Reshaping a minibinder for a class I cytochrome c

The starting design is a 65-residue minibinder that lays its second and third helices against a mostly loop-built surface of class I cytochrome c from Capnocytophaga canimorsus. Every structure here is computed, and every verdict on binding is a prediction drawn from it, not a measurement.

Target: MKTVILFVIGILLISGCKNTQKSSNLDNKGIGPIKEVIIAERIDKTLVKQGEAIFKSKCTTCHHTDKDFVGPKMAQITEKRSPEWIMNMILNPEEMLQKDAIAQELLRDYNGVTMSNQHLTQEEARAILEFLRTL

Starting design: DLRILRQLLQEIRRAKRRGASRKEMQRLVNQFLREAQKVLEKNPELEEEIDELVEEALQELRSNQ

Computed backbone of the complex, before any changes:
Amino acid sequence: MKTVILFVIGILLISGCKNTQKSSNLDNKGIGPIKEVIIAERIDKTLVKQGEAIFKSKCTTCHHTDKDFVGPKMAQITEKRSPEWIMNMILNPEEMLQKDAIAQELLRDYNGVTMSNQHLTQEEARAILEFLRTL
Amino acid sequence: DLRILRQLLQEIRRAKRRGASRKEMQRLVNQFLREAQKVLEKNPELEEEIDELVEEALQELRSNQ
Repeated sequence: MKTVILFVIGILLISGCKNTQKSSNLDNKGIGPIKEVIIAERIDKTLVKQGEAIFKSKCTTCHHTDKDFVGPKMAQITEKRSPEWIMNMILNPEEMLQKDAIAQELLRDYNGVTMSNQHLTQEEARAILEFLRTL
Repeated sequence: DLRILRQLLQEIRRAKRRGASRKEMQRLVNQFLREAQKVLEKNPELEEEIDELVEEALQELRSNQ
């Protein structure tokens, strides 16, 4: 009887393996100029507006918010990737695609179409990140 | 402005008919996407039409090899 209960608890801890995989993805900060991003608890609405404008101008050719397109949808991306990874993917896409395991998996999953360097500043990338936090 | 995107899309289609490698098809689609972004930046009112052309280019790559 106790042995059966231990096996059931062990099965529930297999869901922890999914959590470990998700934690591994959130631990990946990528490769690039961004080492750490300080995230305030409250969303900065001014920064969101700036980020949304840049996203619409630079990103919507390949990304939709709610559906996959050329690249992955942006909804809940901040739950899947660290802030640093997201900013390094924006600021340093060539090296990320060459060396980062997550970026390489996405490249394979999305037809081998590369993400272009948009030549954004760190401030502009931070604005996009704030917009993505609202999705 | 959409003319350049349609020309590039025809180039992609011709390359596919010639049996171009997946690497060459990816290069052509990337070229198309860079131009599509430029057109969209200058002509935001054309977003729906550009999205349709982007989807057509992507389909040529998805159905290739």

From helix 2, the binder's Gln26, Asn30 and Gln37 form hydrogen bonds to the target, Glu41 forms a salt bridge, and Leu33 adds a nonpolar contact. From helix 3, Val54, Leu58 and Leu61 rest against the target's Phe69, Val70 and Asn111, respectively. Each variant changes the best binder so far, called the reference.

1. Glu55, on helix 3, only grazes the target's Phe69. If we make Glu55Met, do we lose affinity? Yes, predicted affinity falls. Methionine settles against the ring, normally a comfortable pairing, so the contacts do not explain the loss.

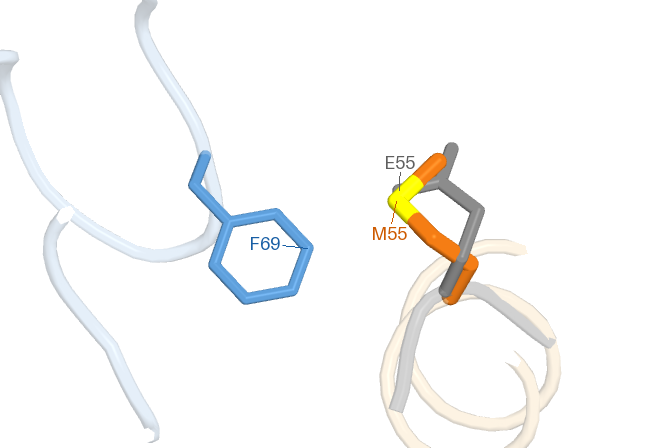
Glu55Met beside target Phe69, with the old side chain gray, the new one orange and the target blue. Each close-up shows one of several predicted models, with close polar atoms joined by dashes; the text counts only contacts that most of the models share.

2. Gln26 hydrogen-bonds to the backbone of the target's Asn111 and lies against its Gly112, while Leu61 also leans on Asn111. Is Gln26Ser with Leu61His likely to make the binder stickier? No, it is predicted to be far less sticky, and its placement becomes uncertain. Serine may be too short to reach the backbone, but either change could be responsible.

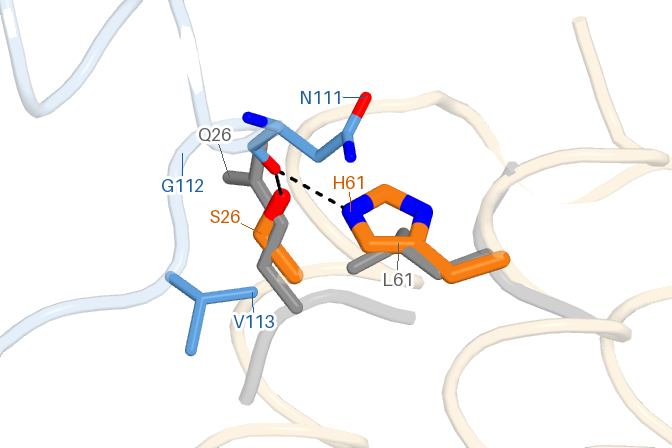
Gln26Ser and Leu61His near target Asn111, Gly112 and Val113.

3. On helix 2, Arg22 brushes the target's Asn111, and Ala36 its Thr61. What do Arg22Trp and Ala36Gln do to binding? They impair it severely in the prediction, leaving no reliable pose. Both add bulk, which may not fit at one site or the other.

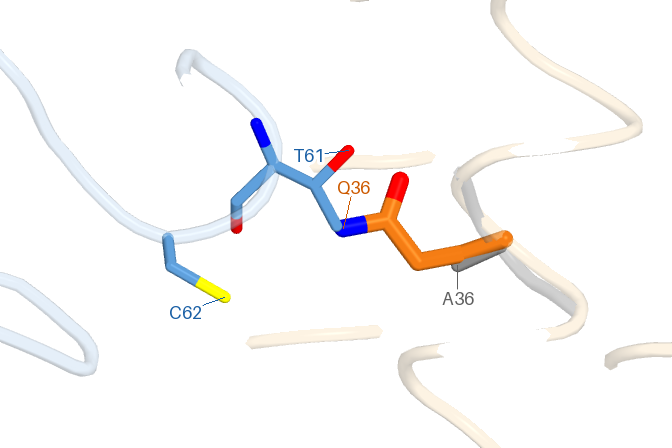
Ala36Gln, overlaid on the reference pose, near target Thr61 and Cys62.

4. Leu33 sits against the target's Val70. Does Leu33Ala cost affinity? Yes, predicted affinity drops steeply, and the binder finds no dependable position. Alanine's lone methyl group probably leaves a gap where leucine covers a nonpolar patch.

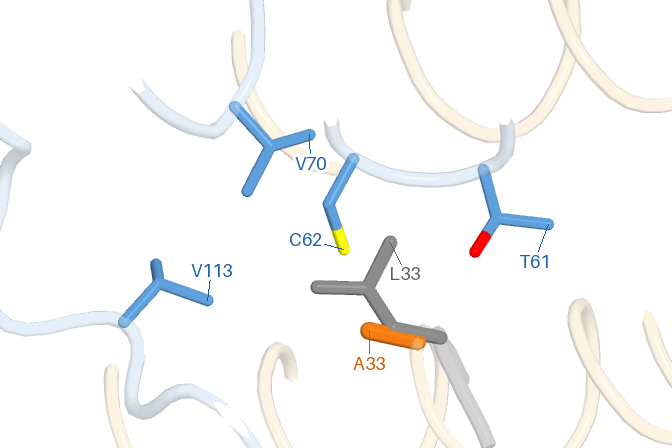
Leu33Ala among target Thr61, Cys62, Val70 and Val113.

5. Glu41 forms a salt bridge with the target's Lys58. Is Glu41Asp likely to make the binder stickier? No, we expect it to be much less sticky. The modelled placement is unreliable. Aspartate keeps the charge but is one carbon shorter, which suggests that reach matters here.

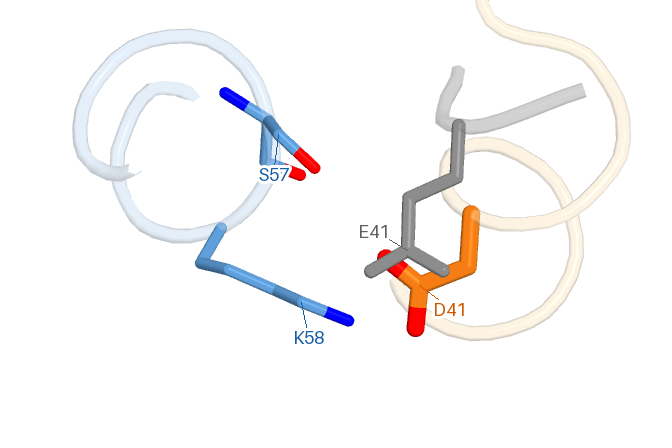
Glu41Asp beside target Ser57 and Lys58.

6. Asn30 hydrogen-bonds to both the backbone and the side chain of the target's Thr114. How does Asn30Gln affect binding? It improves predicted binding, and this variant becomes the reference. Glutamine keeps those bonds and also nestles against the target's Val113 and Thr114, so the extra carbon probably helps through closer packing.

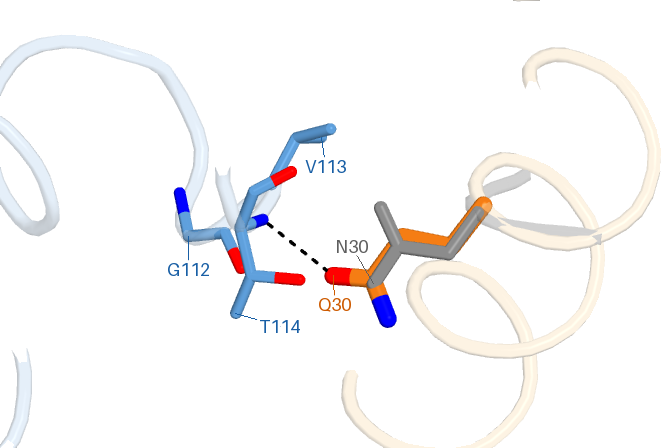
Asn30Gln alongside target Gly112, Val113 and Thr114.

7. In the new reference, Glu55 rests against the target's Phe69. If we make Glu55Gln, do we lose affinity? No, predicted affinity is about the same, and the reference stays. Glutamine meets the same ring, suggesting that the negative charge contributes little.

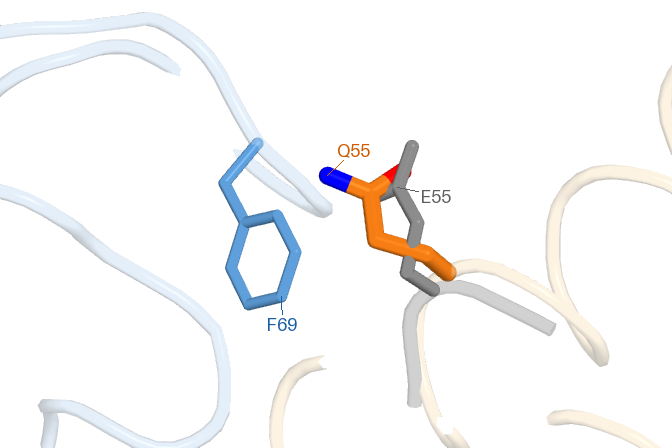
Glu55Gln beside target Phe69.

8. Gln26 still bonds to the target's Asn111 backbone and touches its Gly112. Is Gln26Glu likely to tighten the binder's hold? No, the predicted hold weakens. Glutamate keeps the Gly112 contact but loses the hydrogen bond, probably because a carboxylate cannot donate one to a backbone carbonyl. Elsewhere, the binder's Arg22 picks up a bond to that backbone, and Glu55 slips off the target's Phe69.

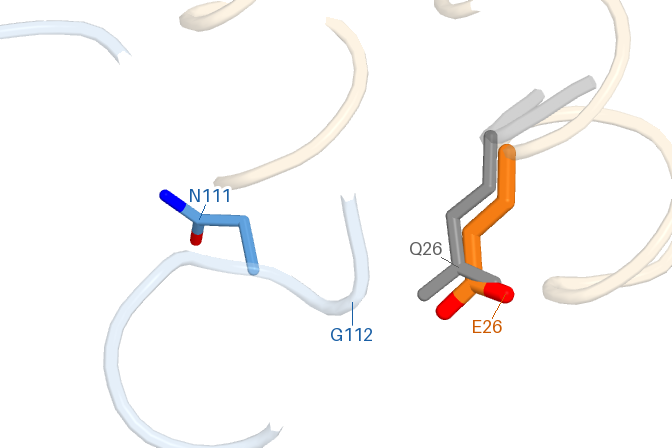
Gln26Glu near target Asn111 and Gly112.

9. Gln37 touches the target's Thr61 and hydrogen-bonds to its Gln118, while Leu58 meets its Val70. What do Gln37Ser and Leu58Val do to binding? They are predicted to impair it greatly. Serine bonds to Thr61 but loses Gln118, valine still reaches Val70, and the binder's Glu55 leaves the target's Phe69. Shorter side chains may fill the interface less well, though their effects cannot be separated.

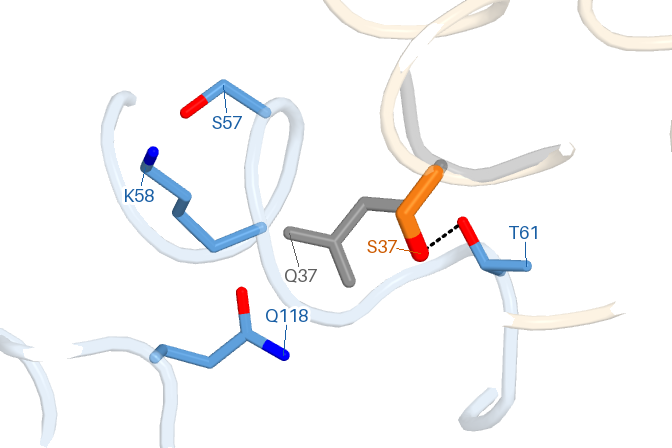
Gln37Ser among target Ser57, Lys58, Thr61 and Gln118.

10. Leu58 and Leu61 lie against the target's Val70 and Asn111, respectively. If we make Leu58Lys and Leu61Met, do we lose affinity? Yes, the computed loss is large, and no trustworthy pose emerges. A charge beside nonpolar Val70 is a plausible cause, although methionine may contribute.

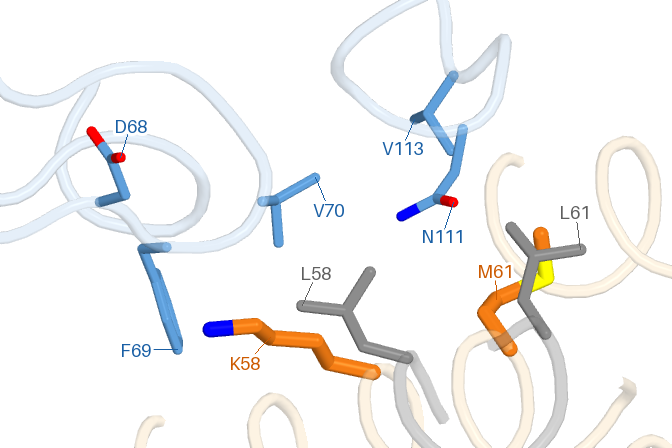
Leu58Lys and Leu61Met near target Phe69, Val70, Asn111 and Val113.

11. Gln26 engages the target's Asn111 and Gly112, and Gln37 its Thr61 and Gln118. Is Gln26Tyr with Gln37Ser likely to make the binder stickier? No, it is predicted to be far less sticky. Its position is too uncertain to read contacts from, but replacing both glutamines may disrupt hydrogen bonding along helix 2.

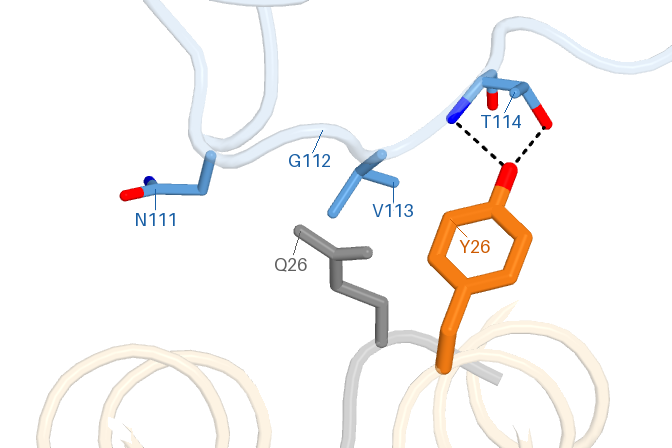
Gln26Tyr beside target Asn111, Gly112, Val113 and Thr114.

12. Glu55 leans on the ring of the target's Phe69. What does Glu55Phe do to binding? It has essentially no predicted effect and is not carried forward. The two rings touch, yet an aromatic partner seems to offer no advantage at this position.

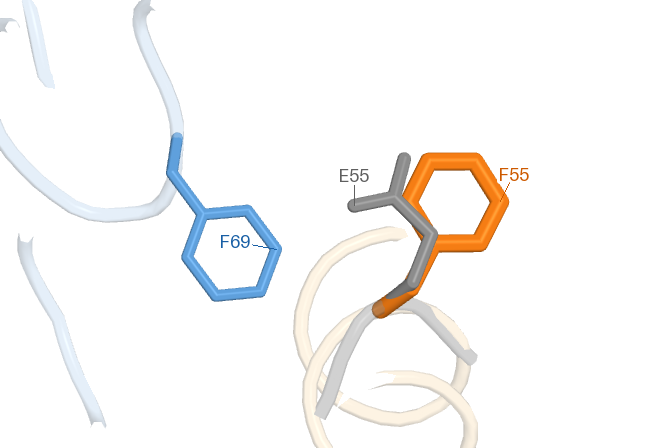
Glu55Phe beside target Phe69.

13. Gln30 meets the target's Val113 and Thr114, and Val54 its Phe69. If we make Gln30Asn and Val54Trp, do we lose affinity? Yes, predicted affinity falls sharply, with no convincing placement. Returning to asparagine presumably gives up the earlier gain, and tryptophan may be too large for valine's space.

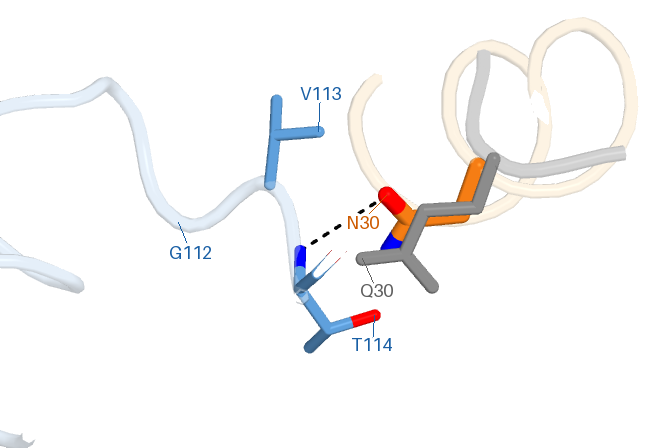
Gln30Asn alongside target Gly112, Val113 and Thr114.

14. In the reference, Leu33 covers the target's Cys62 and Val70. Is Leu33Glu likely to strengthen the grip? No, the modelled grip is far weaker, and the pose is unresolved. Burying a carboxylate against this nonpolar patch would probably strip away its water without offering a partner in return.

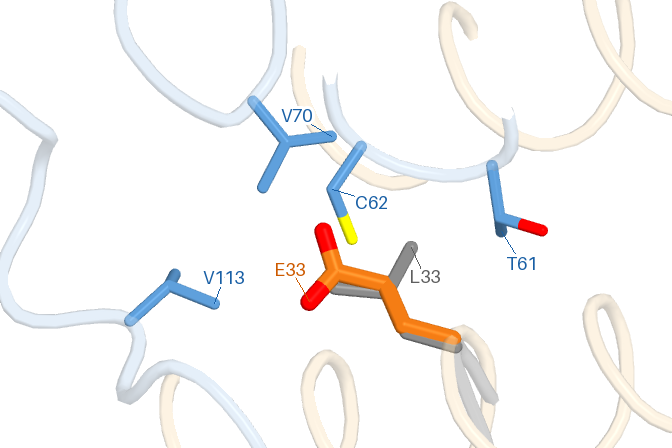
Leu33Glu, overlaid on the reference pose, among target Thr61, Cys62, Val70 and Val113.

15. Gln30 both hydrogen-bonds to the target's Thr114 and presses against it and neighboring Val113. How does Gln30Ile affect binding? Predicted binding hardly moves, and the reference keeps glutamine. Isoleucine retains the packing without the hydrogen bonds, while the binder's Glu55 loses the target's Phe69. This suggests that a snug fit matters more here than polar bonding.

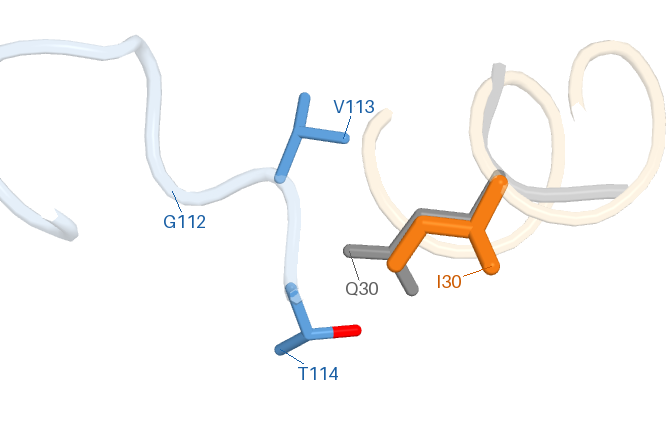
Gln30Ile alongside target Gly112, Val113 and Thr114.

16. Leu58 rests on the target's Val70. Does Leu58Phe cost affinity? Yes, a great deal in the prediction. Phenylalanine keeps Val70 and also reaches the target's Asn111 and Val113, so the contacts alone do not explain the drop. The rigid ring may suit this space less well than leucine does.

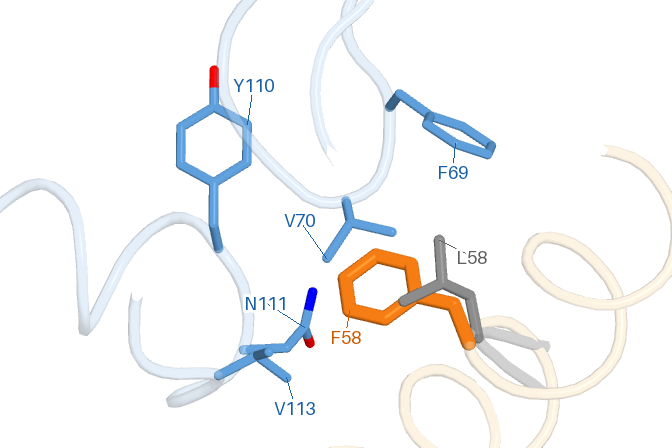
Leu58Phe among target Phe69, Val70, Tyr110, Asn111 and Val113.

17. Leu40, on helix 2, skims the target's Lys56, Thr60 and Thr61, while Glu41 pairs with its Lys58. Is Leu40Asn with Glu41Gln likely to make the binder stickier? Yes, it is predicted to be stickier, and both changes enter the reference. Asn40 makes only glancing contact, and Gln41 trades the salt bridge for a hydrogen bond to the target's Ser57 backbone. Neutral amides may suit this polar patch, but neither change can be credited alone.

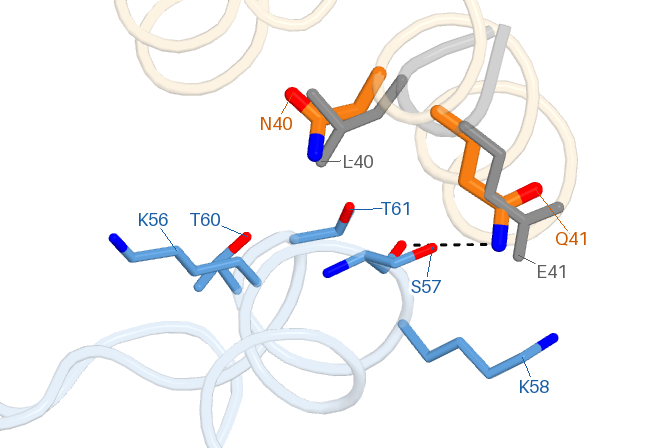
Leu40Asn and Glu41Gln near target Lys56, Ser57, Lys58, Thr60 and Thr61.

18. Glu47, on helix 3, scarcely reaches the target's Thr60. What does Glu47Lys do to binding? It improves predicted binding and joins the reference. Lysine lies along Thr60 and hydrogen-bonds to its backbone, while the binder's Asn40 gains a bond to the target's Lys56 backbone. The likely advantage is a longer side chain that can donate a hydrogen bond.

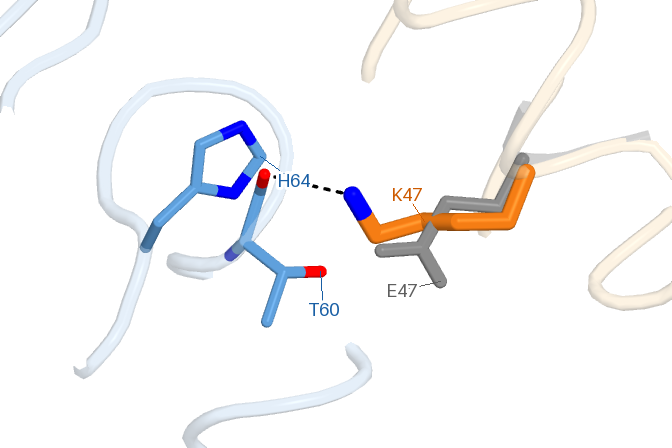
Glu47Lys near target Thr60 and His64.

19. Leu33 still spans the target's Cys62 and Val70. If we make Leu33Ile, do we lose affinity? Yes, predicted affinity falls. Isoleucine keeps Val70 but loses Cys62. The binder's Gln37 gains contact with the target's Thr61 and a bond to its Lys58 backbone, while Asn40 loses its backbone bond. Since the two isomers are similarly nonpolar, shape probably makes the difference.

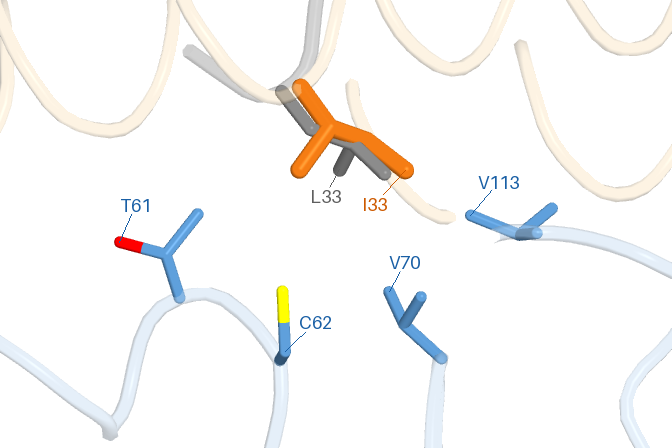
Leu33Ile among target Thr61, Cys62, Val70 and Val113.

The best design overall is variant 18, which carries Asn30Gln, Leu40Asn, Glu41Gln and Glu47Lys. It is predicted to bind far better than the start, and its interface is modelled with confidence.

Final design: DLRILRQLLQEIRRAKRRGASRKEMQRLVQQFLREAQKVNQKNPELKEEIDELVEEALQELRSNQ

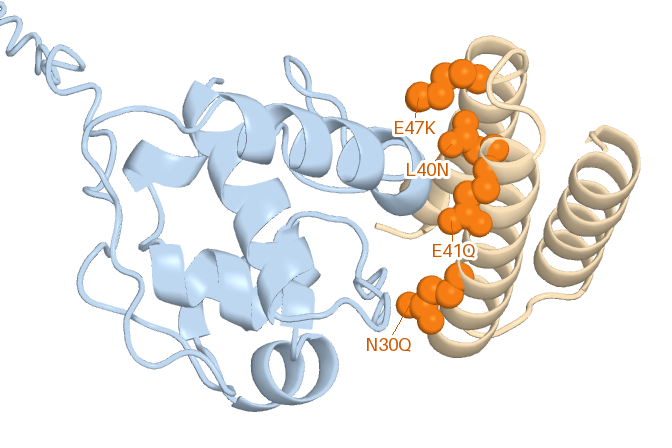
The final complex, with the target pale blue, the binder pale orange and side chains that differ from the start as orange spheres.

For this target, the predictions favor a closely fitted nonpolar center. Binder Leu33 covers the target's Cys62 and Val70, and binder Leu58 also meets Val70. Val54 and Asp51 sit against the target's Phe69, and Leu61 against its Asn111, though none of these is tested alone. Position 30 does best with a side chain that fits against the target's Val113 and Thr114, either glutamine or isoleucine.

Around that center, the predictions favor hydrogen-bond donors, mostly directed at the target's backbone. Binder Arg22 and Gln26 reach target Asn111, Asn40 reaches Lys56, Gln41 reaches Ser57, and Lys47 reaches Thr60, while Gln37 bonds to the side chain of target Gln118. They disfavor a small, charged or differently branched residue at binder position 33, phenylalanine at 58, glutamate at 26 and aspartate at 41. None of the replacements tried at position 55 helps, a reminder that touching more of the target does not by itself improve predicted binding.